Student: How does a small protein grip a site that is mostly greasy helix surface, yet has charged side chains and loop backbone along its edges? That is the problem posed by this SKP1 component POZ domain-containing protein from Rubus argutus.

The target sequence is: MSWKRTKVLRLESKDGKVLEADEYCMRAMSEIINDTFKMMGTNNYFSENENNPLVLLVEKVDSKTLAMVIEWCENHSHQQGKCTTPEELKAWDAEFIKGLDRNLTFHLERAAGILQIKELYKHMMKTSIDQLLTSLKEVVPDLPKITYTYEPRPARTDYNYPIRSYIDRINLETN

The starting minibinder is: MITNENKDEIIEELSEELEELEKEGKLSPQEIELAEFMLSIMERIENDDPFVKNLFSIVEQLMNK

Folding the sequences together gives this model.
């Protein structure tokens, strides 16, 4: 049985690319996306059909990073997510982490902070620290045993709210 | 001594010193990048004295080799 998005949410990246995500997964994982829907008074908003799609512009996140955030949320959402067992999720996480270099890890951390995806934010910060410690072993021959119980700083927020909502212009002709 | 109030100032001072060492050719590009990575990590975590202090000590070791 293949996984399927229950309700499609359209997210536009900083570079103008519109990506599809499962609305319930994104609202479960992102406090900002969930709050955006609460602010819009969702039941008075007109249709979520193909003629009048709602789009949420994520002004500060590029399309590559946003696609990875969406994928992460769709695998990690317990109630609506792709992974059905802890073993599947652990295997998926291992492959996800394996593909990360330092720069991509930082971009994901920033995006998670912007969107207030707390679990992703913590996971990316831990990944950054693991990358640092690996690099340190190559340069510092007697690296002291480092024990840490860290909490990431709260993500720095801009004074600007990070999401704008709009209706796709497809239905704006003549009306 | 690192406190919540002066951590960001100390990181800025170390970053400036790293730039001088880079100009003088006293650290390799890899060593500069690693030191900057450590400073970036310290900036992004809560002030946890043992971990932050360990990273500062390692940065100082690299700068004084």
């Amino acid at each position: 049985m293949s996984w399927k998005r229950t309700k499609v949410l359209r997210l536009e990246s900083k570079d103008g690319k519109v990506l599809e995500a499962d609305e319930y997964c994104m609202r479960a994982m992102s406090e900002i996306i969930n709050d955006t829907f609460k602010m819009m008074g969702t039941n008075n908003y007109f249709s979520e059909n193909e003629n009048n799609p709602l789009v949420l512009l994520v002004e500060k996140v590029d399309s590559k990073t946003l696609a990875m955030v969406i994928e992460w949320c769709e695998n990690h959402s317990h109630q609506q997510g792709k992974c059905t067992t802890p073993e599947e999720l652990k295997a998926w996480d291992a492959e996800f982490i394996k593909g990360l270099d330092r720069n991509l890890t930082f971009h994901l951390e920033r995006a998670a902070g912007i969107l207030q995806i707390k679990e992703l934010y913590k996971h990316m910060m831990k990944t950054s620290i693991d990358q640092l410690l690996t690099s340190l072993k190559e340069v510092v021959p007697d690296l002291p045993k480092i024990t840490y119980t860290y909490e990431p700083r709260p993500a720095r927020t801009d004074y600007n709210y990070p999401i704008r909502s709009y209706i796709d212009r497809i239905n704006l002709e003549t009306n | 001594m690192i406190t919540n109030e002066n951590k960001d100032e100390i990181i800025e001072e170390l970053s400036e010193e790293l730039e001088e060492l880079e100009k003088e050719g006293k650290l390799s590009p890899q060593e500069i990048e690693l030191a900057e990575f450590m400073l970036s990590i310290m900036e992004r975590i809560e002030n946890d004295d043992p971990f932050v202090k360990n990273l500062f000590s390692i940065v100082e070791q690299l700068m004084n080799k």

Tutor: It has to cover the nonpolar surface while giving polar groups partners or access to water. All structures and outcomes here come from computation, and none from experiment. Residues numbered up to 65 are the binder's, and those above 100 are the target's. Each round changes the template, meaning the best design so far.

Student: The opening round is R44Y/L55M. R44, on the binder's second helix, lies against F106 and M125, forms a salt bridge with E109 and shares a backbone hydrogen bond with R153. L55, on the third helix, touches L132.

Tutor: The pair is predicted to bind far worse. Y44 keeps M125 and the backbone bond but loses F106 and E109, while M55 trades L132 for I146. Tyrosine cannot replace arginine's charge, a likely cost, though either swap could contribute.

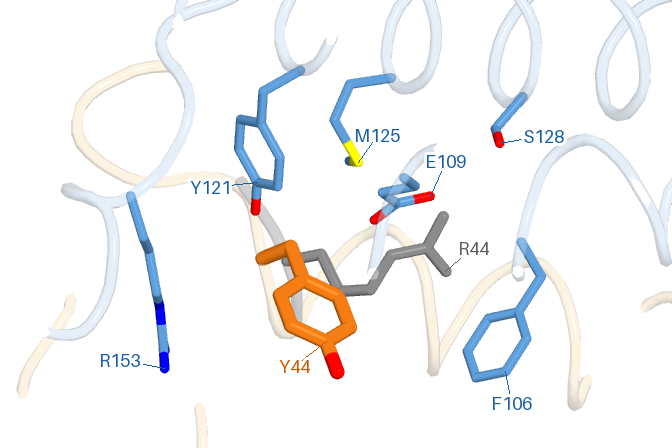
R44Y is shown near F106, E109 and M125, with the old side chain gray, the new one orange and the target's residues blue. Each close-up shows one of several predicted models, with close polar atoms joined by dashes; only those that persist from model to model count as bonds in the text.

Student: What about D8E/L34R? D8, on the first helix, pairs with R153. L34, on the second, rests on S135, L136 and V139.

Tutor: It underperforms badly in silico. E8 has no steady partner, and the binder shifts. R34 keeps L136 and V139, hydrogen-bonds to S135 and pairs with E138, but those gains may not repay placing a charge on a greasy patch.

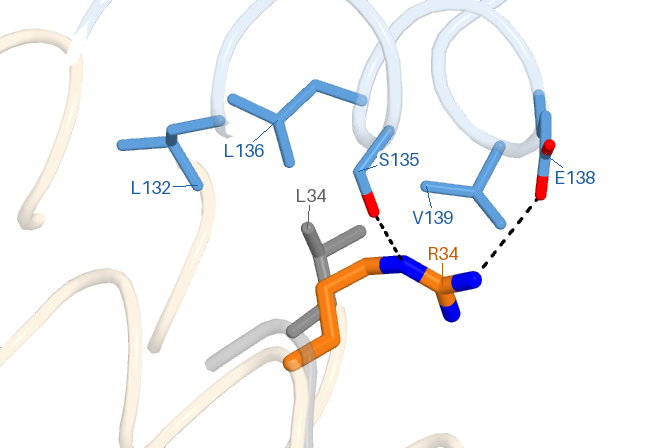
L34R appears with S135, L136, E138 and V139.

Student: Next is I45F/L62Y. I45, in the loop after the second helix, touches M125, and L62, on the third helix, grazes V139.

Tutor: The calculation disfavors it. F45 adds I129 and Y150, and Y62 settles against V139, so the contacts don't explain the decline.

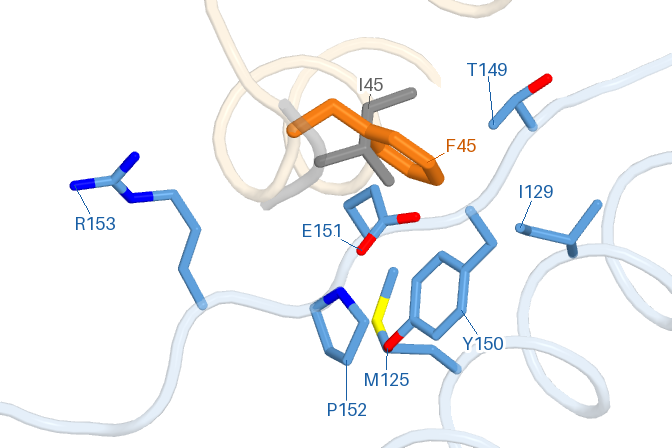
I45F is drawn beside M125, I129 and Y150.

Student: And N4D/M38A? N4, near the binder's start, has no steady target contact. M38, on the second helix, touches L132 and L136.

Tutor: Predicted binding is about unchanged, and the template stays. D4 remains unengaged, while A38 keeps only L132, suggesting that methionine's reach to L136 is dispensable.

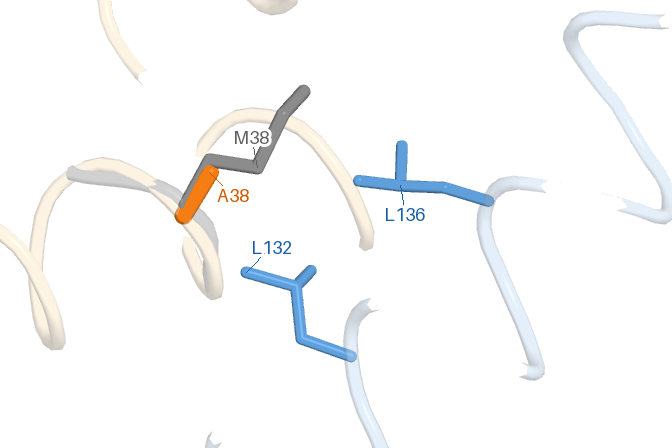
M38A is shown with L132 and L136.

Student: Then comes I41H/R44D. I41, on the second helix, nestles among M125, S128, I129 and L132, and R44 has its bridge to E109.

Tutor: These swaps are expected to hurt greatly, and the binder cannot be placed reliably. Plausibly, histidine is too polar for that hollow, and aspartate repels E109.

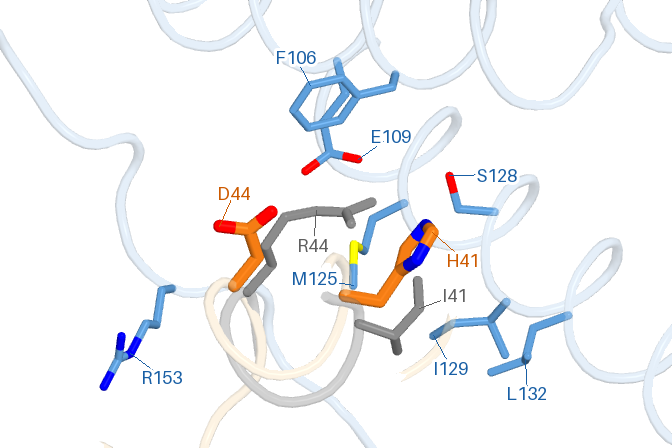
I41H/R44D is overlaid on the template's pose near E109, M125 and L132.

Student: How does E36R/E46I fare? E36, on the second helix, only brushes R102. E46, in the loop, touches E151 and R153 and makes a backbone hydrogen bond with E151.

Tutor: It is strongly disfavored by the calculation, with no trustworthy pose. Arginine might repel R102, or branched isoleucine might distort the loop, but both are guesses.

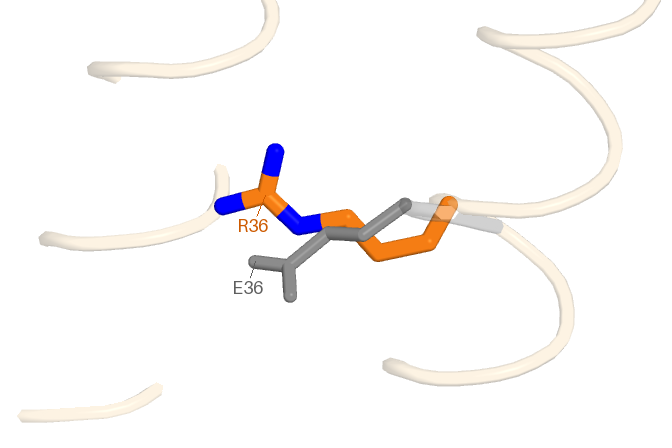
E36R is overlaid on the template's pose, with no target residue near enough to draw.

Student: Consider I41N/I45W. I41 fills its hollow by L132, and I45 leans on M125.

Tutor: Predicted binding is far worse, and the binder's position is uncertain. Asparagine's amide would probably be hard to bury there, and tryptophan may crowd the loop.

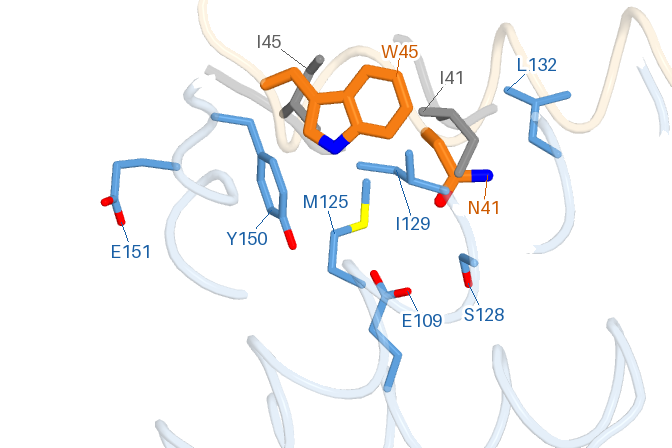
I41N/I45W is overlaid on the template's pose near M125, I129, L132 and Y150.

Student: What of I41V/F51L? I41 spans M125, S128, I129 and L132, while F51, on the third helix, meets I129, I146 and Y148.

Tutor: This pair outperforms the template in silico and replaces it. V41 touches only L132, L51 keeps phenylalanine's partners, and N54 now reaches I146. Smaller side chains that remain nonpolar may let the helices seat more comfortably, though neither swap can claim the credit alone.

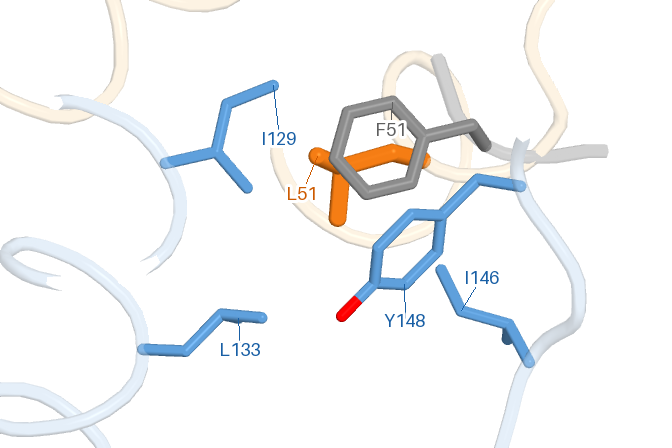
F51L is drawn with I129, I146 and Y148.

Student: On that template comes A35V/I58A. A35, on the second helix, has no steady target contact, and I58, on the third, touches L136.

Tutor: The calculation favors it, so both swaps carry forward too. V35 stays off the target, and A58 only skims L143 and I146. The binder shifts: D8 and E43 lose their bonds to R153, and K7 leaves that like charge. R44 now pairs its backbone with A155, and E46 with R153. The benefit may lie in this new alignment along the target's loop.

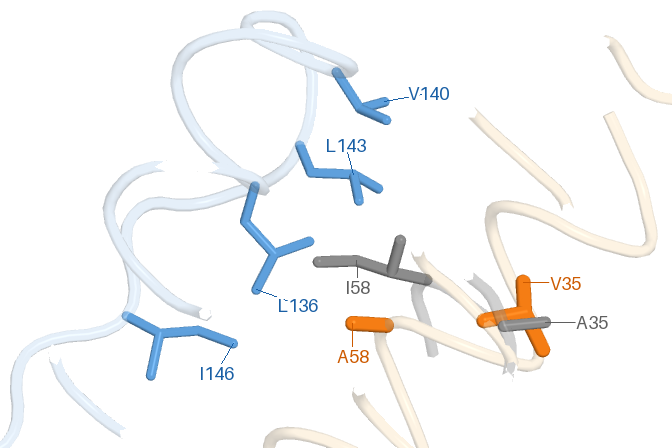
A35V/I58A is shown with L136, V140, L143 and I146.

Student: Now F37W/Q61R. F37, on the second helix, lies against R102, Q131 and L132, and Q61, on the third, against L143.

Tutor: The variant is predicted to bind much worse. W37 keeps the same neighbors, and R61 adds a salt bridge with D142. However, the binder moves, losing the backbone bonds to A155 and R153 and a salt bridge from D48 to R153, which probably outweighs the gain.

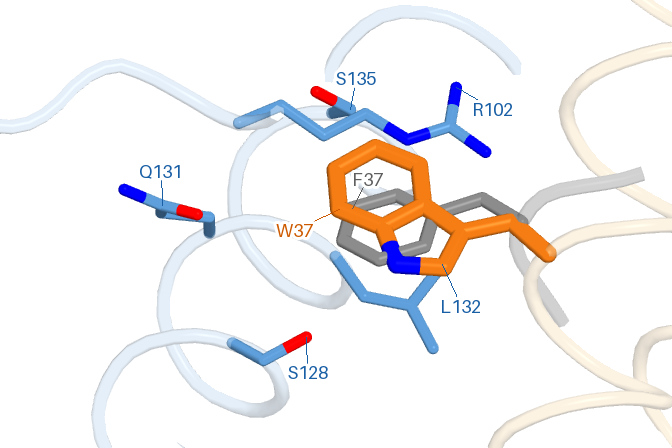
F37W appears beside R102, Q131 and L132.

Student: What about F37W/D48N? F37 has those same contacts, and D48, in the loop, pairs with R153.

Tutor: It underperforms in silico, though less severely. W37 keeps its neighbors, N48 has no steady partner, and another shift breaks both backbone bonds. The larger ring, common to both rounds, may displace the helix, but it is never tested alone.

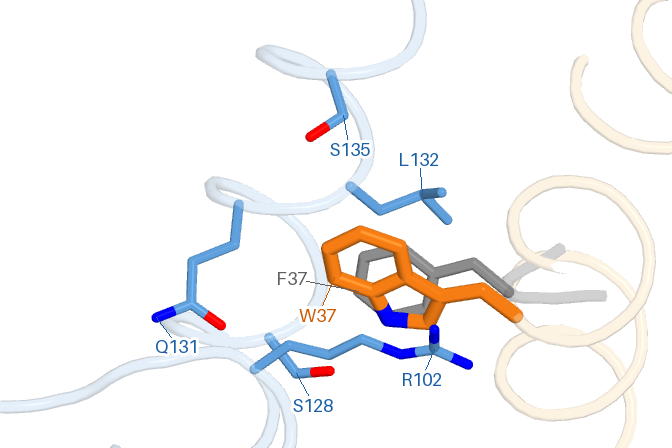
F37W is drawn with R102, S128, Q131 and L132.

Student: Next is E46A/Q61I. E46 now touches R153 and A155, its backbone bonded to R153, and Q61 rests on L143.

Tutor: Expect these swaps to hurt. A46 bonds to E151's backbone instead, and I61 only grazes V140 and L143. R44, D48 and D49 also lose polar links to the target's loop. Alanine can make the same backbone bonds, so glutamate's side chain may help set the alignment.

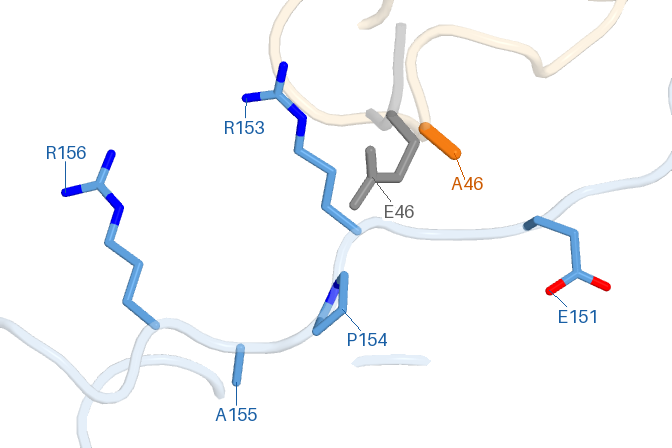
E46A is shown near E151, R153 and A155.

Student: And I45L/D49S? Both sit in the loop, I45 against M125 and D49 touching and hydrogen-bonding to Y148.

Tutor: The calculation disfavors the pair. L45 adds Y150, but S49 has no steady contact, and the backbone bonds to A155 and R153 disappear along with D48's bridge. Serine may be too short to anchor the loop, although leucine could also disturb it.

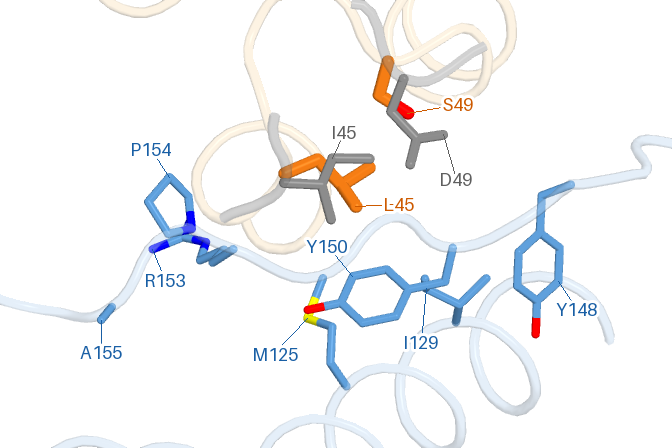
I45L/D49S appears with M125, Y148, Y150 and R153.

Student: How about Q61W/L62D, near the end of the third helix? Q61 touches L143, and L62 now touches V140.

Tutor: It is predicted to bind far worse, with no dependable placement. Aspartate would be a poor partner for nonpolar V140, and tryptophan might not fit beside L143.

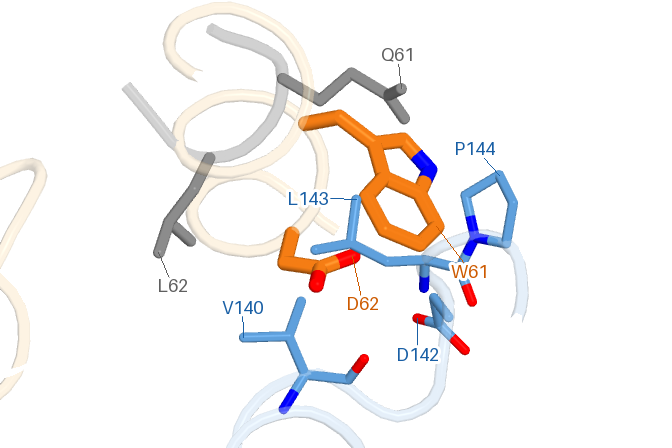
Q61W/L62D is overlaid on the template's pose near V140, D142 and L143.

Student: Then there is L51F/N54Y, also on the third helix. L51 currently touches I129 and Y148, and N54 touches I146.

Tutor: In silico, it underperforms. F51 adds L133 and I146, and Y54 keeps I146 while hydrogen-bonding to P144's backbone. L143 now meets A58 in place of Q61. The contacts offer no clear explanation, though the result agrees with round eight, where the design carrying leucine is favored.

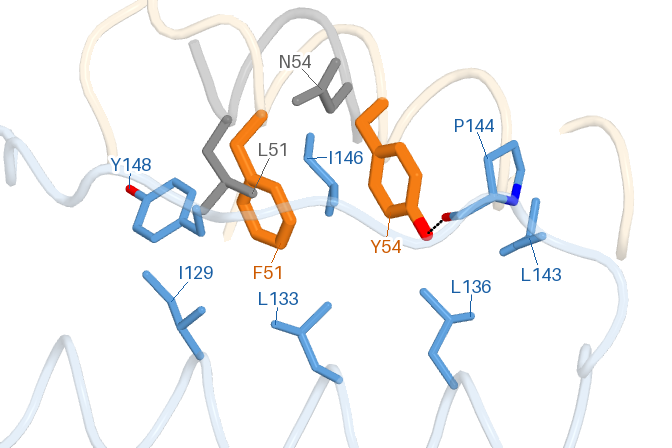
L51F/N54Y is drawn with I129, L133, P144, I146 and Y148.

Student: What does M38F/P50N do? M38 touches L132 and L136, while P50, on the third helix, has no steady target contact.

Tutor: It is expected to hurt. F38 keeps only L132, N50 stays unengaged, and the binder shifts out of both backbone bonds. Since A38 gives up L136 with little effect, ring bulk or the missing proline is a likelier cause than that lost contact.

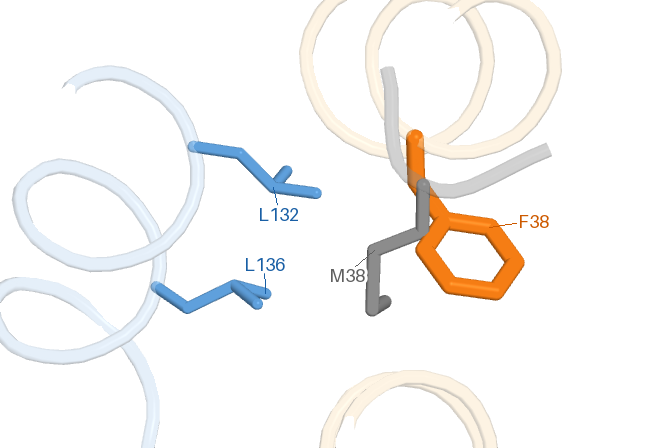
M38F is shown beside L132 and L136.

Student: Take F37A/E46K. F37 lies against R102, Q131 and L132, and E46 runs alongside R153 and A155.

Tutor: The calculation disfavors it heavily. A37 scarcely reaches R102 and L132, K46 pairs its backbone with E151, and the shifted binder loses the polar links from D48 and D49. Removing the ring probably leaves a gap, and lysine may be unwelcome beside positive R153.

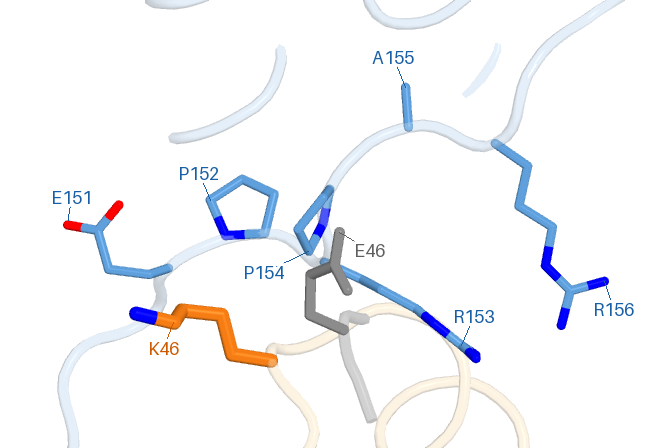
E46K appears with E151, R153 and A155.

Student: And E31N/L34I, on the second helix? E31 brushes V139, and L34 covers S135, L136 and V139.

Tutor: Binding is predicted to be worse. N31 still brushes V139, but I34 loses it, and the binder shifts, giving up both backbone bonds and D48's bridge. Isoleucine branches closer to the backbone, so it may lack leucine's fit.

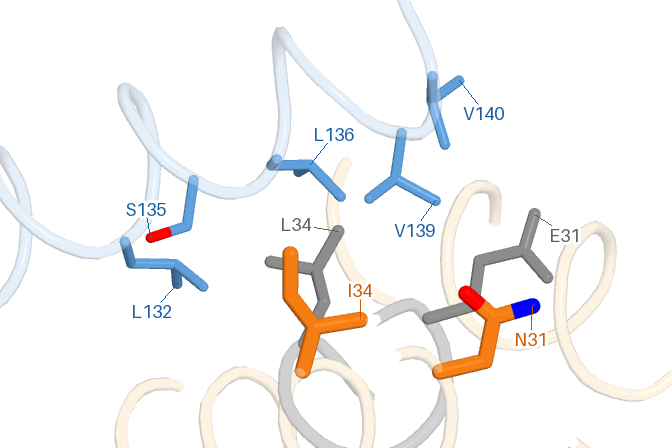
E31N/L34I is drawn with S135, L136 and V139.

Student: What about L34Y/E43Q? L34 covers that same patch, and E43, further along the helix, grazes A155.

Tutor: It underperforms by a wide margin in silico, and no reliable pose emerges. Tyrosine may be too large, fitting the idea that this patch suits leucine's shape, though E43Q could contribute.

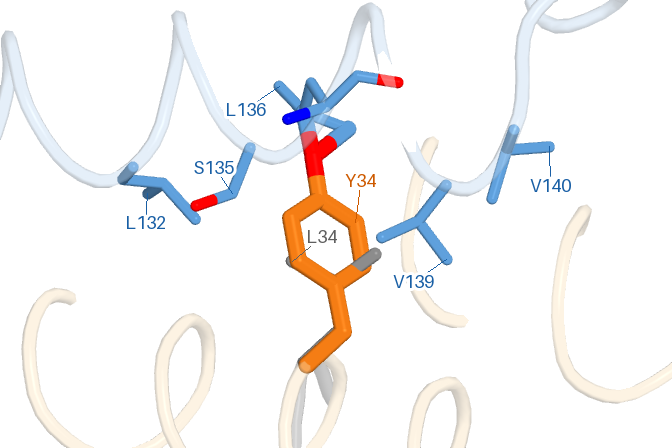
L34Y is overlaid on the template's pose near S135, L136 and V139.

Student: Which design comes out best overall?

Tutor: The template from round nine, carrying A35V/I41V/F51L/I58A. It is predicted to bind far better than the start, and its interface is modelled with confidence.

Its sequence is: MITNENKDEIIEELSEELEELEKEGKLSPQEIELVEFMLSVMERIENDDPLVKNLFSAVEQLMNK

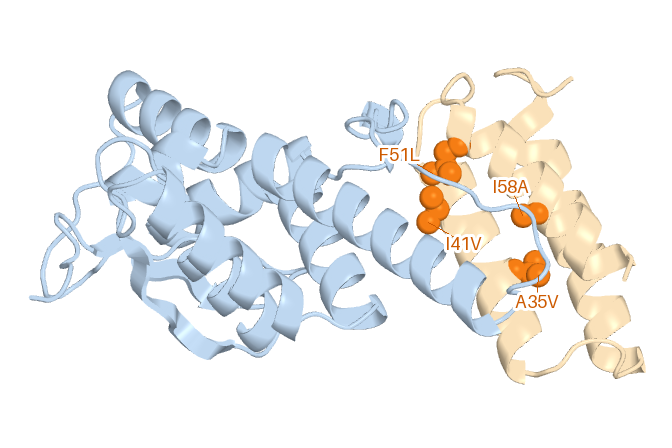
The whole final complex shows the target in pale blue, the binder in pale orange and the side chains that differ from the start as orange spheres.

Student: So what does this target want from a binder?

Tutor: The swaps come in pairs, so preferences at single positions are inferences. The predictions favor a nonpolar core of modest bulk: leucine at 34 against L136 and V139, phenylalanine at 37 by Q131 and L132, valine at 41 and leucine at 55 on L132, isoleucine at 45 on M125, and leucine at 51 by I129 and Y148. Alanine serves at 58 and is tolerated at 38, while Q61 and L62 cover L143 and V140.

Around that core, they favor complementary polar groups: E33 with R102, R44 with E109, D48 with R153 and D49 with Y148, plus backbone bonds from R44 to A155 and E46 to R153. They disfavor designs with polar residues at 41, charge at 34 or 62, no arginine at 44, or larger rings crowded into the core. Above all, they favor keeping the binder's loop aligned with the target's, even over gaining contacts elsewhere.